# Shaping a minibinder for an Escherichia coli GTP-binding protein

A phenylalanine near the C-terminus of this Escherichia coli GTP-binding protein offers its ring to a whole stretch of the starting minibinder's first helix.

Target sequence: MIAESIDPSAVRQFIIQYNIAMQKQLAAHPELANDEVALQEVNAALFKEYLPLLQKSEPTIKQPVRWKNALGELNANLDISIADPAKSSSSTNKDIKSLNFNMKLPLNVATETAKQLNLSEGMDAEKAQKRADKQISGMMTLGQMLQLITIDNNTASLQLRYTPGKVFFNGQEMSEEEFMSRAGRFVH

Starting binder: SKISSSLLFAFFLLFFLSFLFSPLLRYARSVDDDDDDDDDDIIRRAYEEFKREFREHFEAFQEARRSQ

Predicted complex (target, then binder):
Amino acid sequence: MIAESIDPSAVRQFIIQYNIAMQKQLAAHPELANDEVALQEVNAALFKEYLPLLQKSEPTIKQPVRWKNALGELNANLDISIADPAKSSSSTNKDIKSLNFNMKLPLNVATETAKQLNLSEGMDAEKAQKRADKQISGMMTLGQMLQLITIDNNTASLQLRYTPGKVFFNGQEMSEEEFMSRAGRFVH
Amino acid sequence: SKISSSLLFAFFLLFFLSFLFSPLLRYARSVDDDDDDDDDDIIRRAYEEFKREFREHFEAFQEARRSQ
Repeated sequence: MIAESIDPSAVRQFIIQYNIAMQKQLAAHPELANDEVALQEVNAALFKEYLPLLQKSEPTIKQPVRWKNALGELNANLDISIADPAKSSSSTNKDIKSLNFNMKLPLNVATETAKQLNLSEGMDAEKAQKRADKQISGMMTLGQMLQLITIDNNTASLQLRYTPGKVFFNGQEMSEEEFMSRAGRFVH
Repeated sequence: SKISSSLLFAFFLLFFLSFLFSPLLRYARSVDDDDDDDDDDIIRRAYEEFKREFREHFEAFQEARRSQ
């Protein structure tokens, strides 16, 4: 769902032009399909080339997600505010005003959703329930080990908010460098 | 031509979110409802595989920051 100050045609044109350009790169350079580092560099270059199509209106791009079943609903939201560097009196480090992602998922909703997916694959109800319980329990354990989510009141949550120089992650505010330092220690 | 540091960091955060959900989905698809005895091992292997894969991308991001 798109909200205020967004120009839907500008977003559509960005997506179309970016995808056309990416398809041309892959056709001209088929080796990219097997070179993740080179592909990421091409992605970054194309994103930079076409980003001005979005920046002129300084949009806030919002992508809410709402999933509902008989036990309740999942809510998530991704919210990106884009700056036009031509309107800044400072350096080019203001291409992004903010990035915000939040998610709340009651575990009983997650389990029911997993069960319904398992039923759709042809499992009987008892097996579908048992697999769903195991799926959600293990996903939550892994999500907590990865420090991706916190669990409180039988609800998994994730909050990430960024403005230039500042990161808020699951209740902790830190600098960009503190976030990178923690990420580096985590994966070594 | 330089990418601004805020744009590069925002890309890293979006990548971070996307990449962290991947091991959760892989685990969920691998669950076998007939066998409970090695679930902790499966979770531990998914965690370690993620750390190895994430480290590779994290190092590439750090190199991109240094070239700015």

That residue, target F179, belongs to a hydrophobic surface of helices and strands. Elsewhere in the site, target K127, K130, R131 and K134 form a basic patch. The 68-residue binder has two helices joined by an aspartate-rich loop.

All structures and binding outcomes here come from computation, not experiment. Each mutant is compared with the template, the best design so far, and its substitutions are kept only if it ranks better.

## 1. Connecting loop and second helix

Problem: How does D35→Q + F54→L fare?

Solution: It ranks far worse. In the template, binder F54 rests against target V187, while loop residue D35 only grazes target K134. The mutant cannot be placed reliably. Losing the ring may matter, but its effect is inseparable from the lost charge.

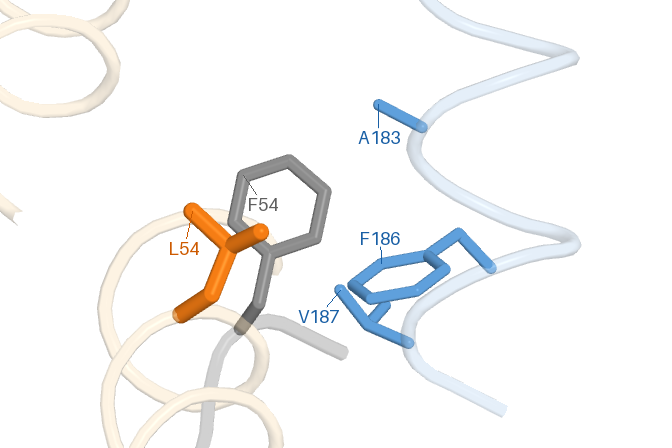
F54→L near target A183, F186 and V187, with the old side chain gray, the new one orange and target residues blue. These views use one predicted model apiece and draw its polar contacts as dashes; the discussion ignores those that don't recur across predictions.

## 2. Both helices

Problem: What follows from F12→Y + L14→D + F54→M?

Solution: Predicted binding is far weaker, with no dependable pose. Binder F12 normally meets target F179 and M180, L14 meets target L78 and L99, and F54 meets target V187. Placing aspartate among leucines is a plausible cost, though any of these substitutions could contribute.

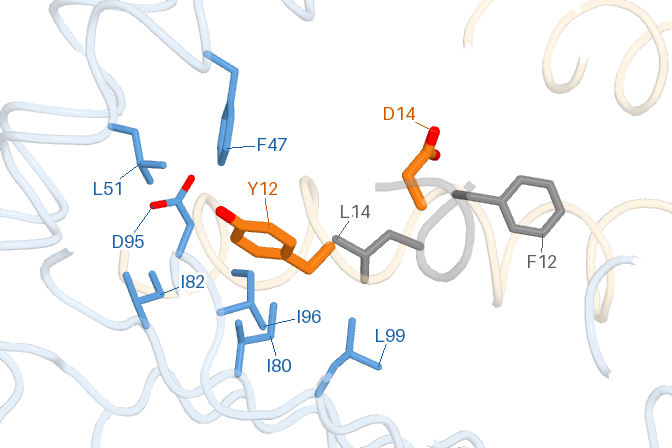
F12→Y + L14→D, laid onto the earlier design's pose, near target I80, I96 and L99.

## 3. Second helix

Problem: What does F50→Y do?

Solution: The ranking holds about steady. Either ring lies against target L146 and F186, so the added hydroxyl appears tolerated without offering an advantage.

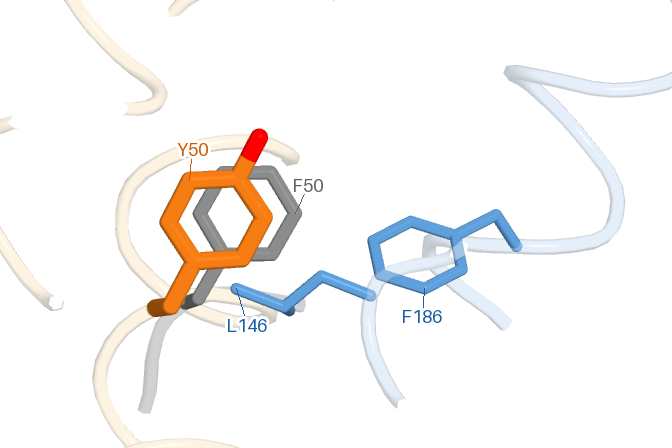
F50→Y beside target L146 and F186.

## 4. First helix

Problem: How does L14→V compare?

Solution: It ranks about the same. Leucine reaches target L78 and L99, whereas the shorter valine just brushes L99. New contacts elsewhere, including binder L20 with target L146, may compensate.

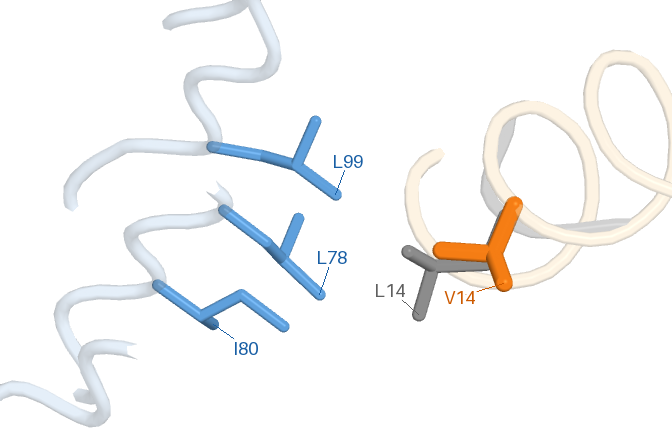
L14→V with target L78, I80 and L99.

## 5. First helix and connecting loop

Problem: What comes of S22→R + D33→E?

Solution: This mutant ranks better and becomes the template. Binder position 22 has no lasting target contact with either side chain. In the loop, D33 touches only target R131, while E33 also reaches K127 and K130 and hydrogen-bonds to K130 through its own backbone. A longer acidic side chain plausibly suits this basic patch, although neither substitution is tested alone.

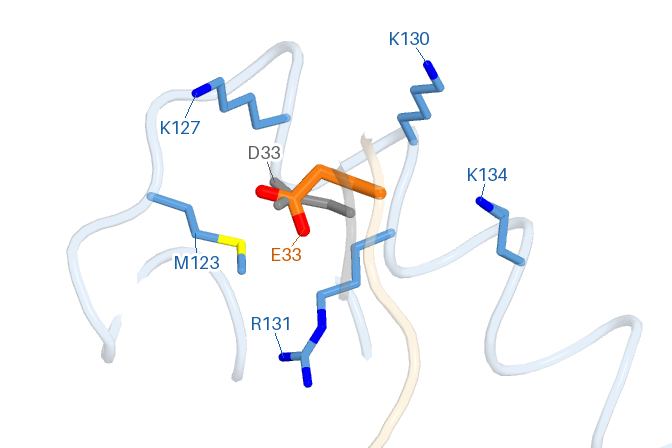
D33→E among target K127, K130, R131 and K134.

## 6. Connecting loop and second helix

Problem: Where does D32→G + R55→K rank?

Solution: About level with the template. Binder K55 leans on target V187 as arginine does, probably through its similar aliphatic stem. The loop loses the backbone hydrogen bonds from D32 to target K134 and from E33 to target K130, with little apparent cost.

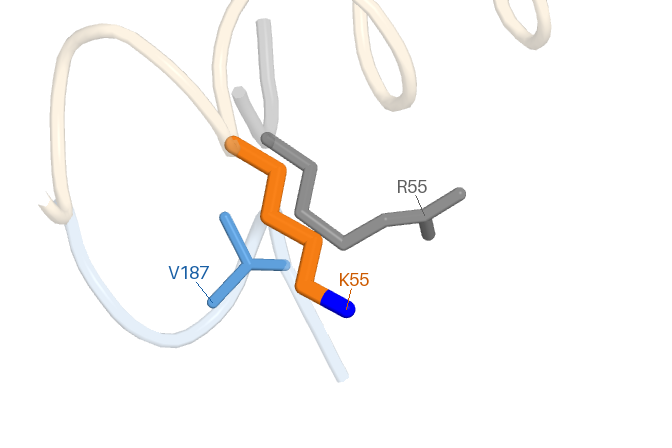
R55→K next to target V187.

## 7. First helix and connecting loop

Problem: How does L24→M + V31→P affect the design?

Solution: Predicted binding is weaker. Binder M24 keeps target M139 and G143 but lets go of L142 and L148. In the loop, V31 lies along target R131, K134 and Q135, with a backbone hydrogen bond to R131; P31 keeps none of this. Proline restricts the backbone and may reshape the loop, though the helix substitution could share the blame.

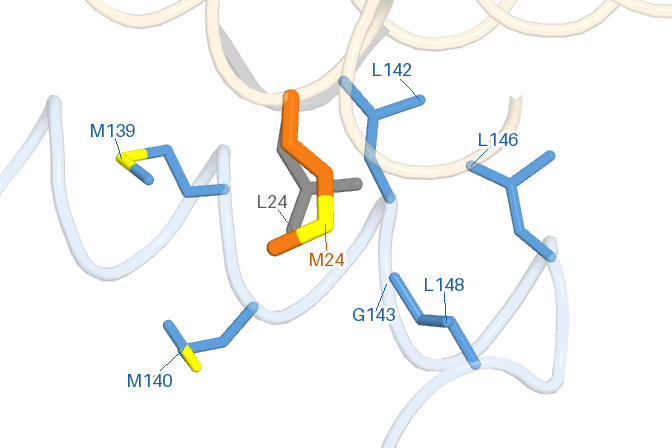
L24→M among target M139, L142, G143 and L148.

## 8. Both helices

Problem: What is the result of L7→M + I43→R + F61→Y?

Solution: The mutant ranks worse. Binder M7 adds target F47 and L51 to leucine's partners, D95 and I96, and Y61 stays on target M180. Binder I43 nestles against target T141, L142 and M145, but R43 meets only G138 and T141. A charge ill suited to this nonpolar patch is a likely, unproven cause.

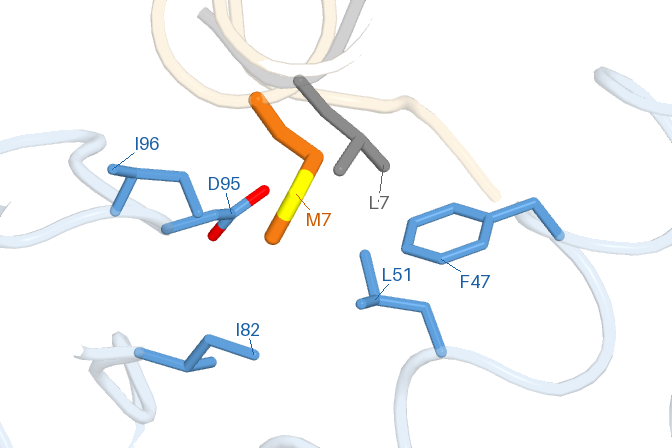
L7→M near target F47, L51, D95 and I96.

## 9. Connecting loop

Problem: What does D32→G do alone?

Solution: Predicted binding is essentially unchanged. Glycine gives up the backbone hydrogen bond to target K134 and makes no persistent contact. As in mutant 6, that bond seems dispensable.

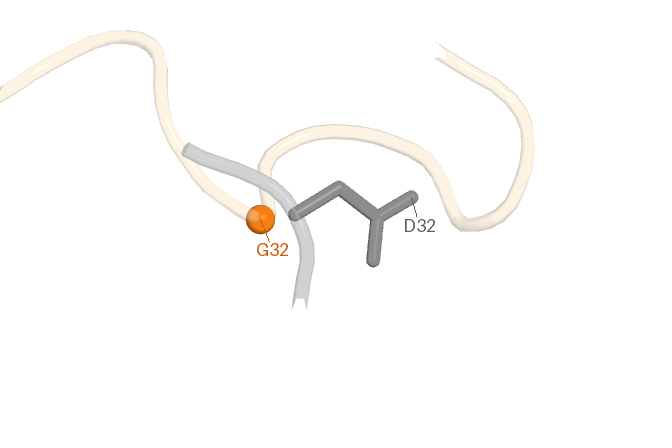
D32→G, with no target residue near enough to draw.

## 10. Both helices

Problem: How does F11→L + P23→A + F61→Y perform?

Solution: Predicted binding is stronger, making this the new template. Binder position 11 has no stable target contact before or after, and Y61 keeps target M180. Binder P23 touches target L146, whereas A23 only skims target L142.

These contacts do not explain the gain. Removing a proline may steady the first helix, but that is an inference. F61→Y also appears in the lower-ranked mutant 8, so its own effect is unclear.

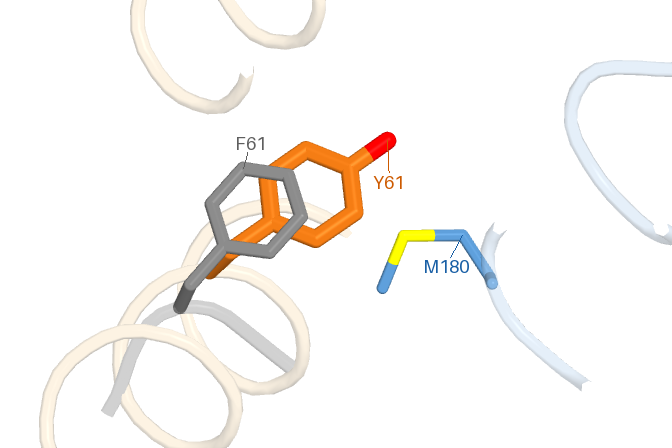
F61→Y against target M180.

## 11. End of the first helix

Problem: What happens with R29→N?

Solution: The ranking hardly moves. Both residues hydrogen-bond to target R131 through their backbone, which probably explains why the side chain matters little.

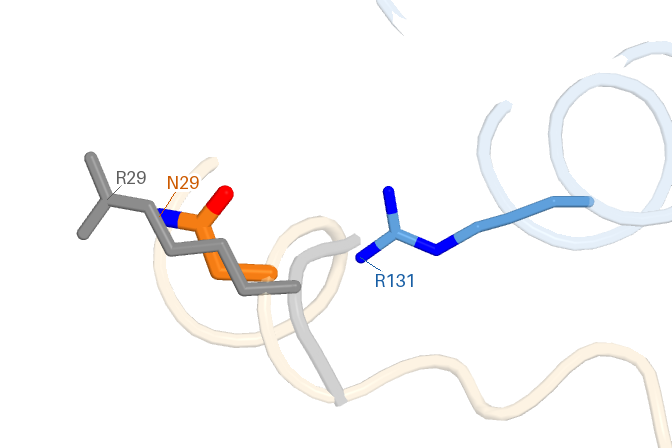
R29→N beside target R131.

## 12. First helix and connecting loop

Problem: How does L13→V + Y27→R + D34→Q compare?

Solution: It ranks far worse, and its pose is uncertain. In the template, binder L13 fits against target L160, Y162 and F179. Binder Y27 covers target Q135, G138 and M139 and hydrogen-bonds to the K134 backbone, while loop residue D34 forms a salt bridge with target K127. Reduced packing and a more positive charge near the basic patch could both hurt.

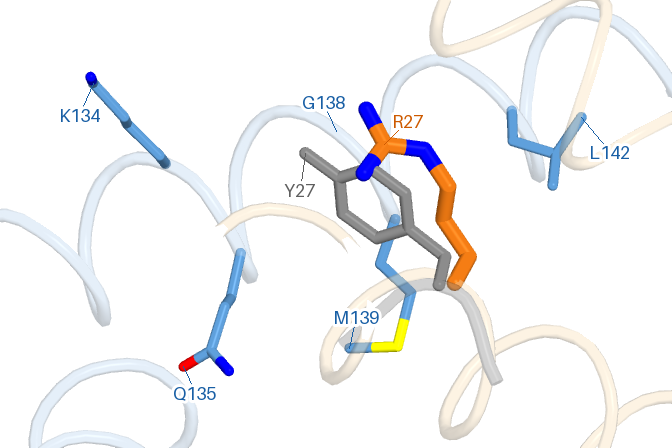
Y27→R near target K134, Q135, G138 and M139.

## 13. Both helices

Problem: What does F16→Y + D39→E change?

Solution: Very little in the ranking. Binder Y16 keeps target F179 but trades L148 and F169 for A183, suggesting that the ring has room to shift. Either acid at binder position 39 only grazes target K134.

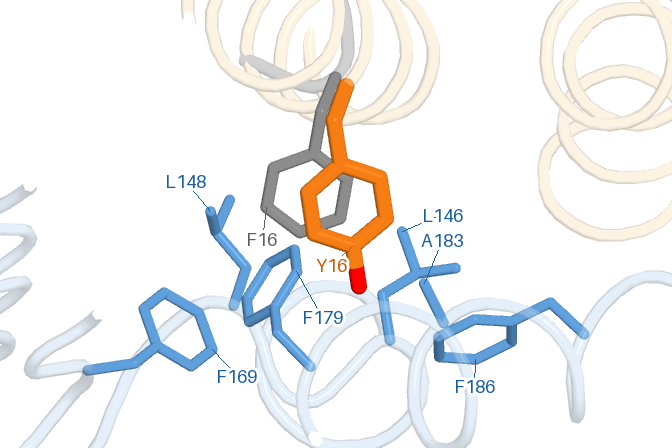
F16→Y among target L148, F169, F179 and A183.

## 14. N-terminal loop

Problem: How does K2→P fare?

Solution: It ranks on a par with the template. Lysine has no regular target partner and proline merely brushes target K48, consistent with a position on the fringe of the interface.

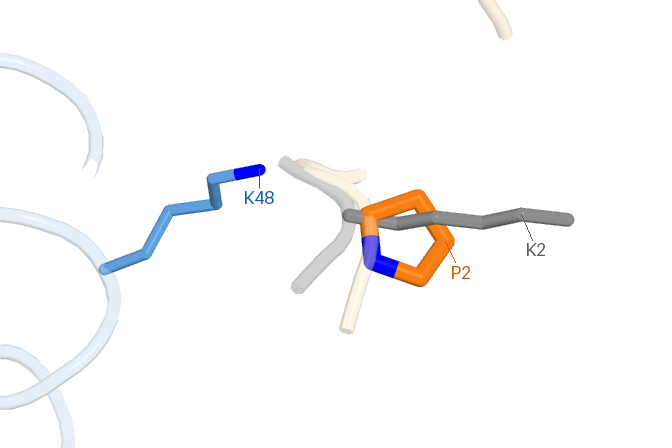
K2→P near target K48.

## 15. First helix and connecting loop

Problem: What follows from L17→E + V31→K + D36→N?

Solution: Predicted binding is much weaker. Binder L17 sits on target F101, L158 and L160; E17 loses L158 and puts a carboxylate against the others. In the loop, K31 abandons valine's contacts with target R131, K134 and Q135, and N36 loses the salt bridge to K134. Burying an acid and making the loop more positive may both be costly.

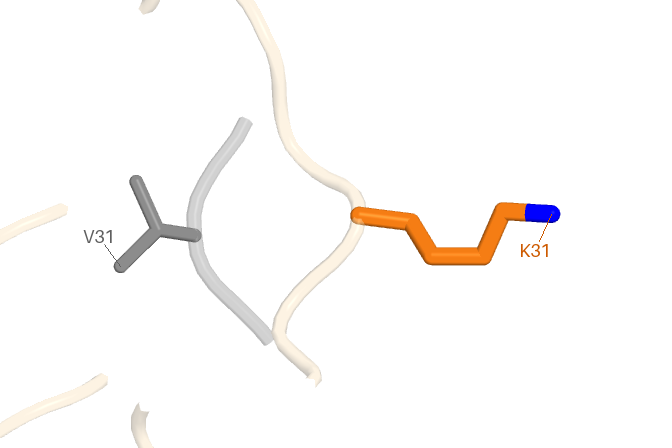
V31→K, with the old binder laid onto the new pose and no target residue near enough to draw.

## 16. Both helices

Problem: Where does L24→Y + F50→D rank?

Solution: Far worse than the template. Binder Y24 keeps target M139 and hydrogen-bonds to the target G143 backbone, but loses L142. Binder D50 surrenders phenylalanine's contacts with target L146, L148 and F186. Since tyrosine is tolerated at 50, the lost ring and added charge are plausible culprits, though Y24 may contribute.

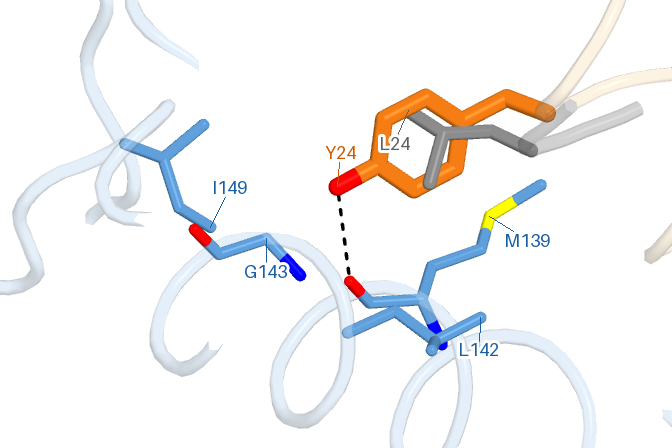
L24→Y near target M139, L142 and G143.

## 17. Second helix

Problem: What comes of D39→E + A46→S + F58→W?

Solution: Predicted binding stays about the same. Binder E39 still skims target K134, and S46 meets target L142 as alanine does. Binder W58 keeps target M180, A183 and G184, exchanges V187 for H188, and hydrogen-bonds to the M180 backbone. The larger ring seems to fit without a net benefit.

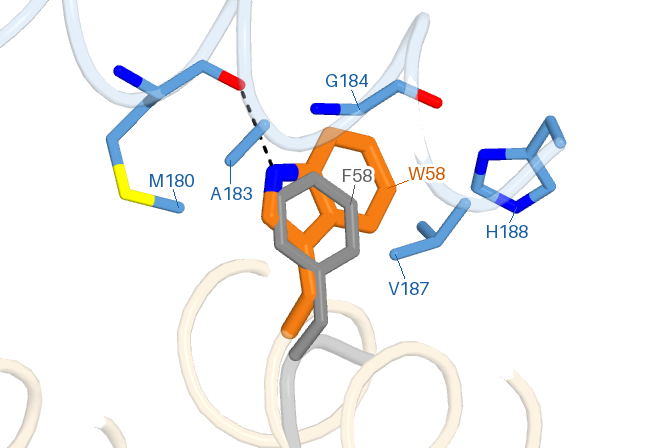
F58→W with target M180, A183, G184, V187 and H188.

## 18. First helix

Problem: What does L20→A do?

Solution: It ranks better and takes over as the template. Alanine still touches target L148, which now meets binder F21 rather than F16. Binder S4 also gains a hydrogen bond to the target N93 backbone. The smaller side chain may let the helix settle more comfortably.

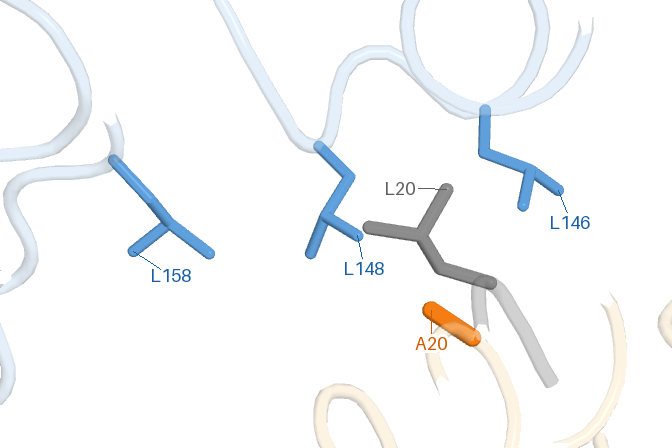
L20→A near target L146, L148 and L158.

## What this target wants

The best design is mutant 18, which ranks far better than the start and has a confidently predicted interface. It carries F11→L + L20→A + S22→R + P23→A + D33→E + F61→Y.

Final binder: SKISSSLLFALFLLFFLSFAFRALLRYARSVDEDDDDDDDDIIRRAYEEFKREFREHFEAYQEARRSQ

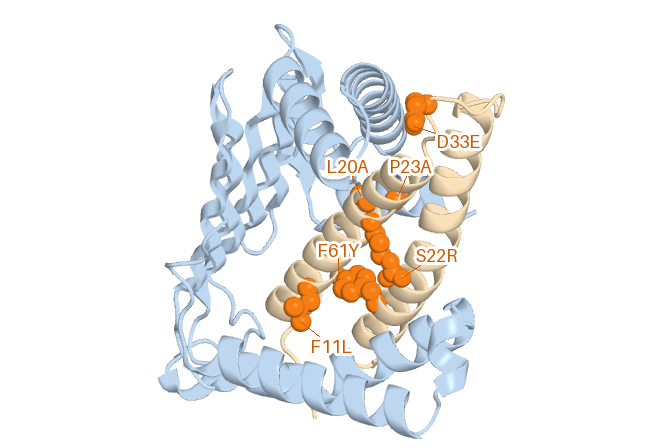
The final complex, with the target pale blue, the binder pale orange and side chains that differ from the start as orange spheres.

The predictions favor a hydrophobic first helix. Binder F9, F12, L13 and F16 gather around target F179, L17 and F21 cover target F101, and L24 and Y27 meet target M139. Alanine is preferred to leucine at binder position 20, the only gain traced to a single substitution.

On the second helix, they favor nonpolar I43 against target L142 and M145, and aromatic residues at binder positions 47, 50, 54 and 58 along the surface that includes target F186 and V187. Tyrosine is tolerated at 50 and tryptophan at 58. Facing the basic patch, they favor a loop with V31 and acidic side chains, notably E33 and D34, while binder positions 29 and 32 are more forgiving.

The predictions argue against charges at binder positions 14, 17, 27, 43 and 50, and against replacing L24, V31 or F54. Each of these warnings rests on mutants with several substitutions, so it marks a risk rather than a demonstrated cause.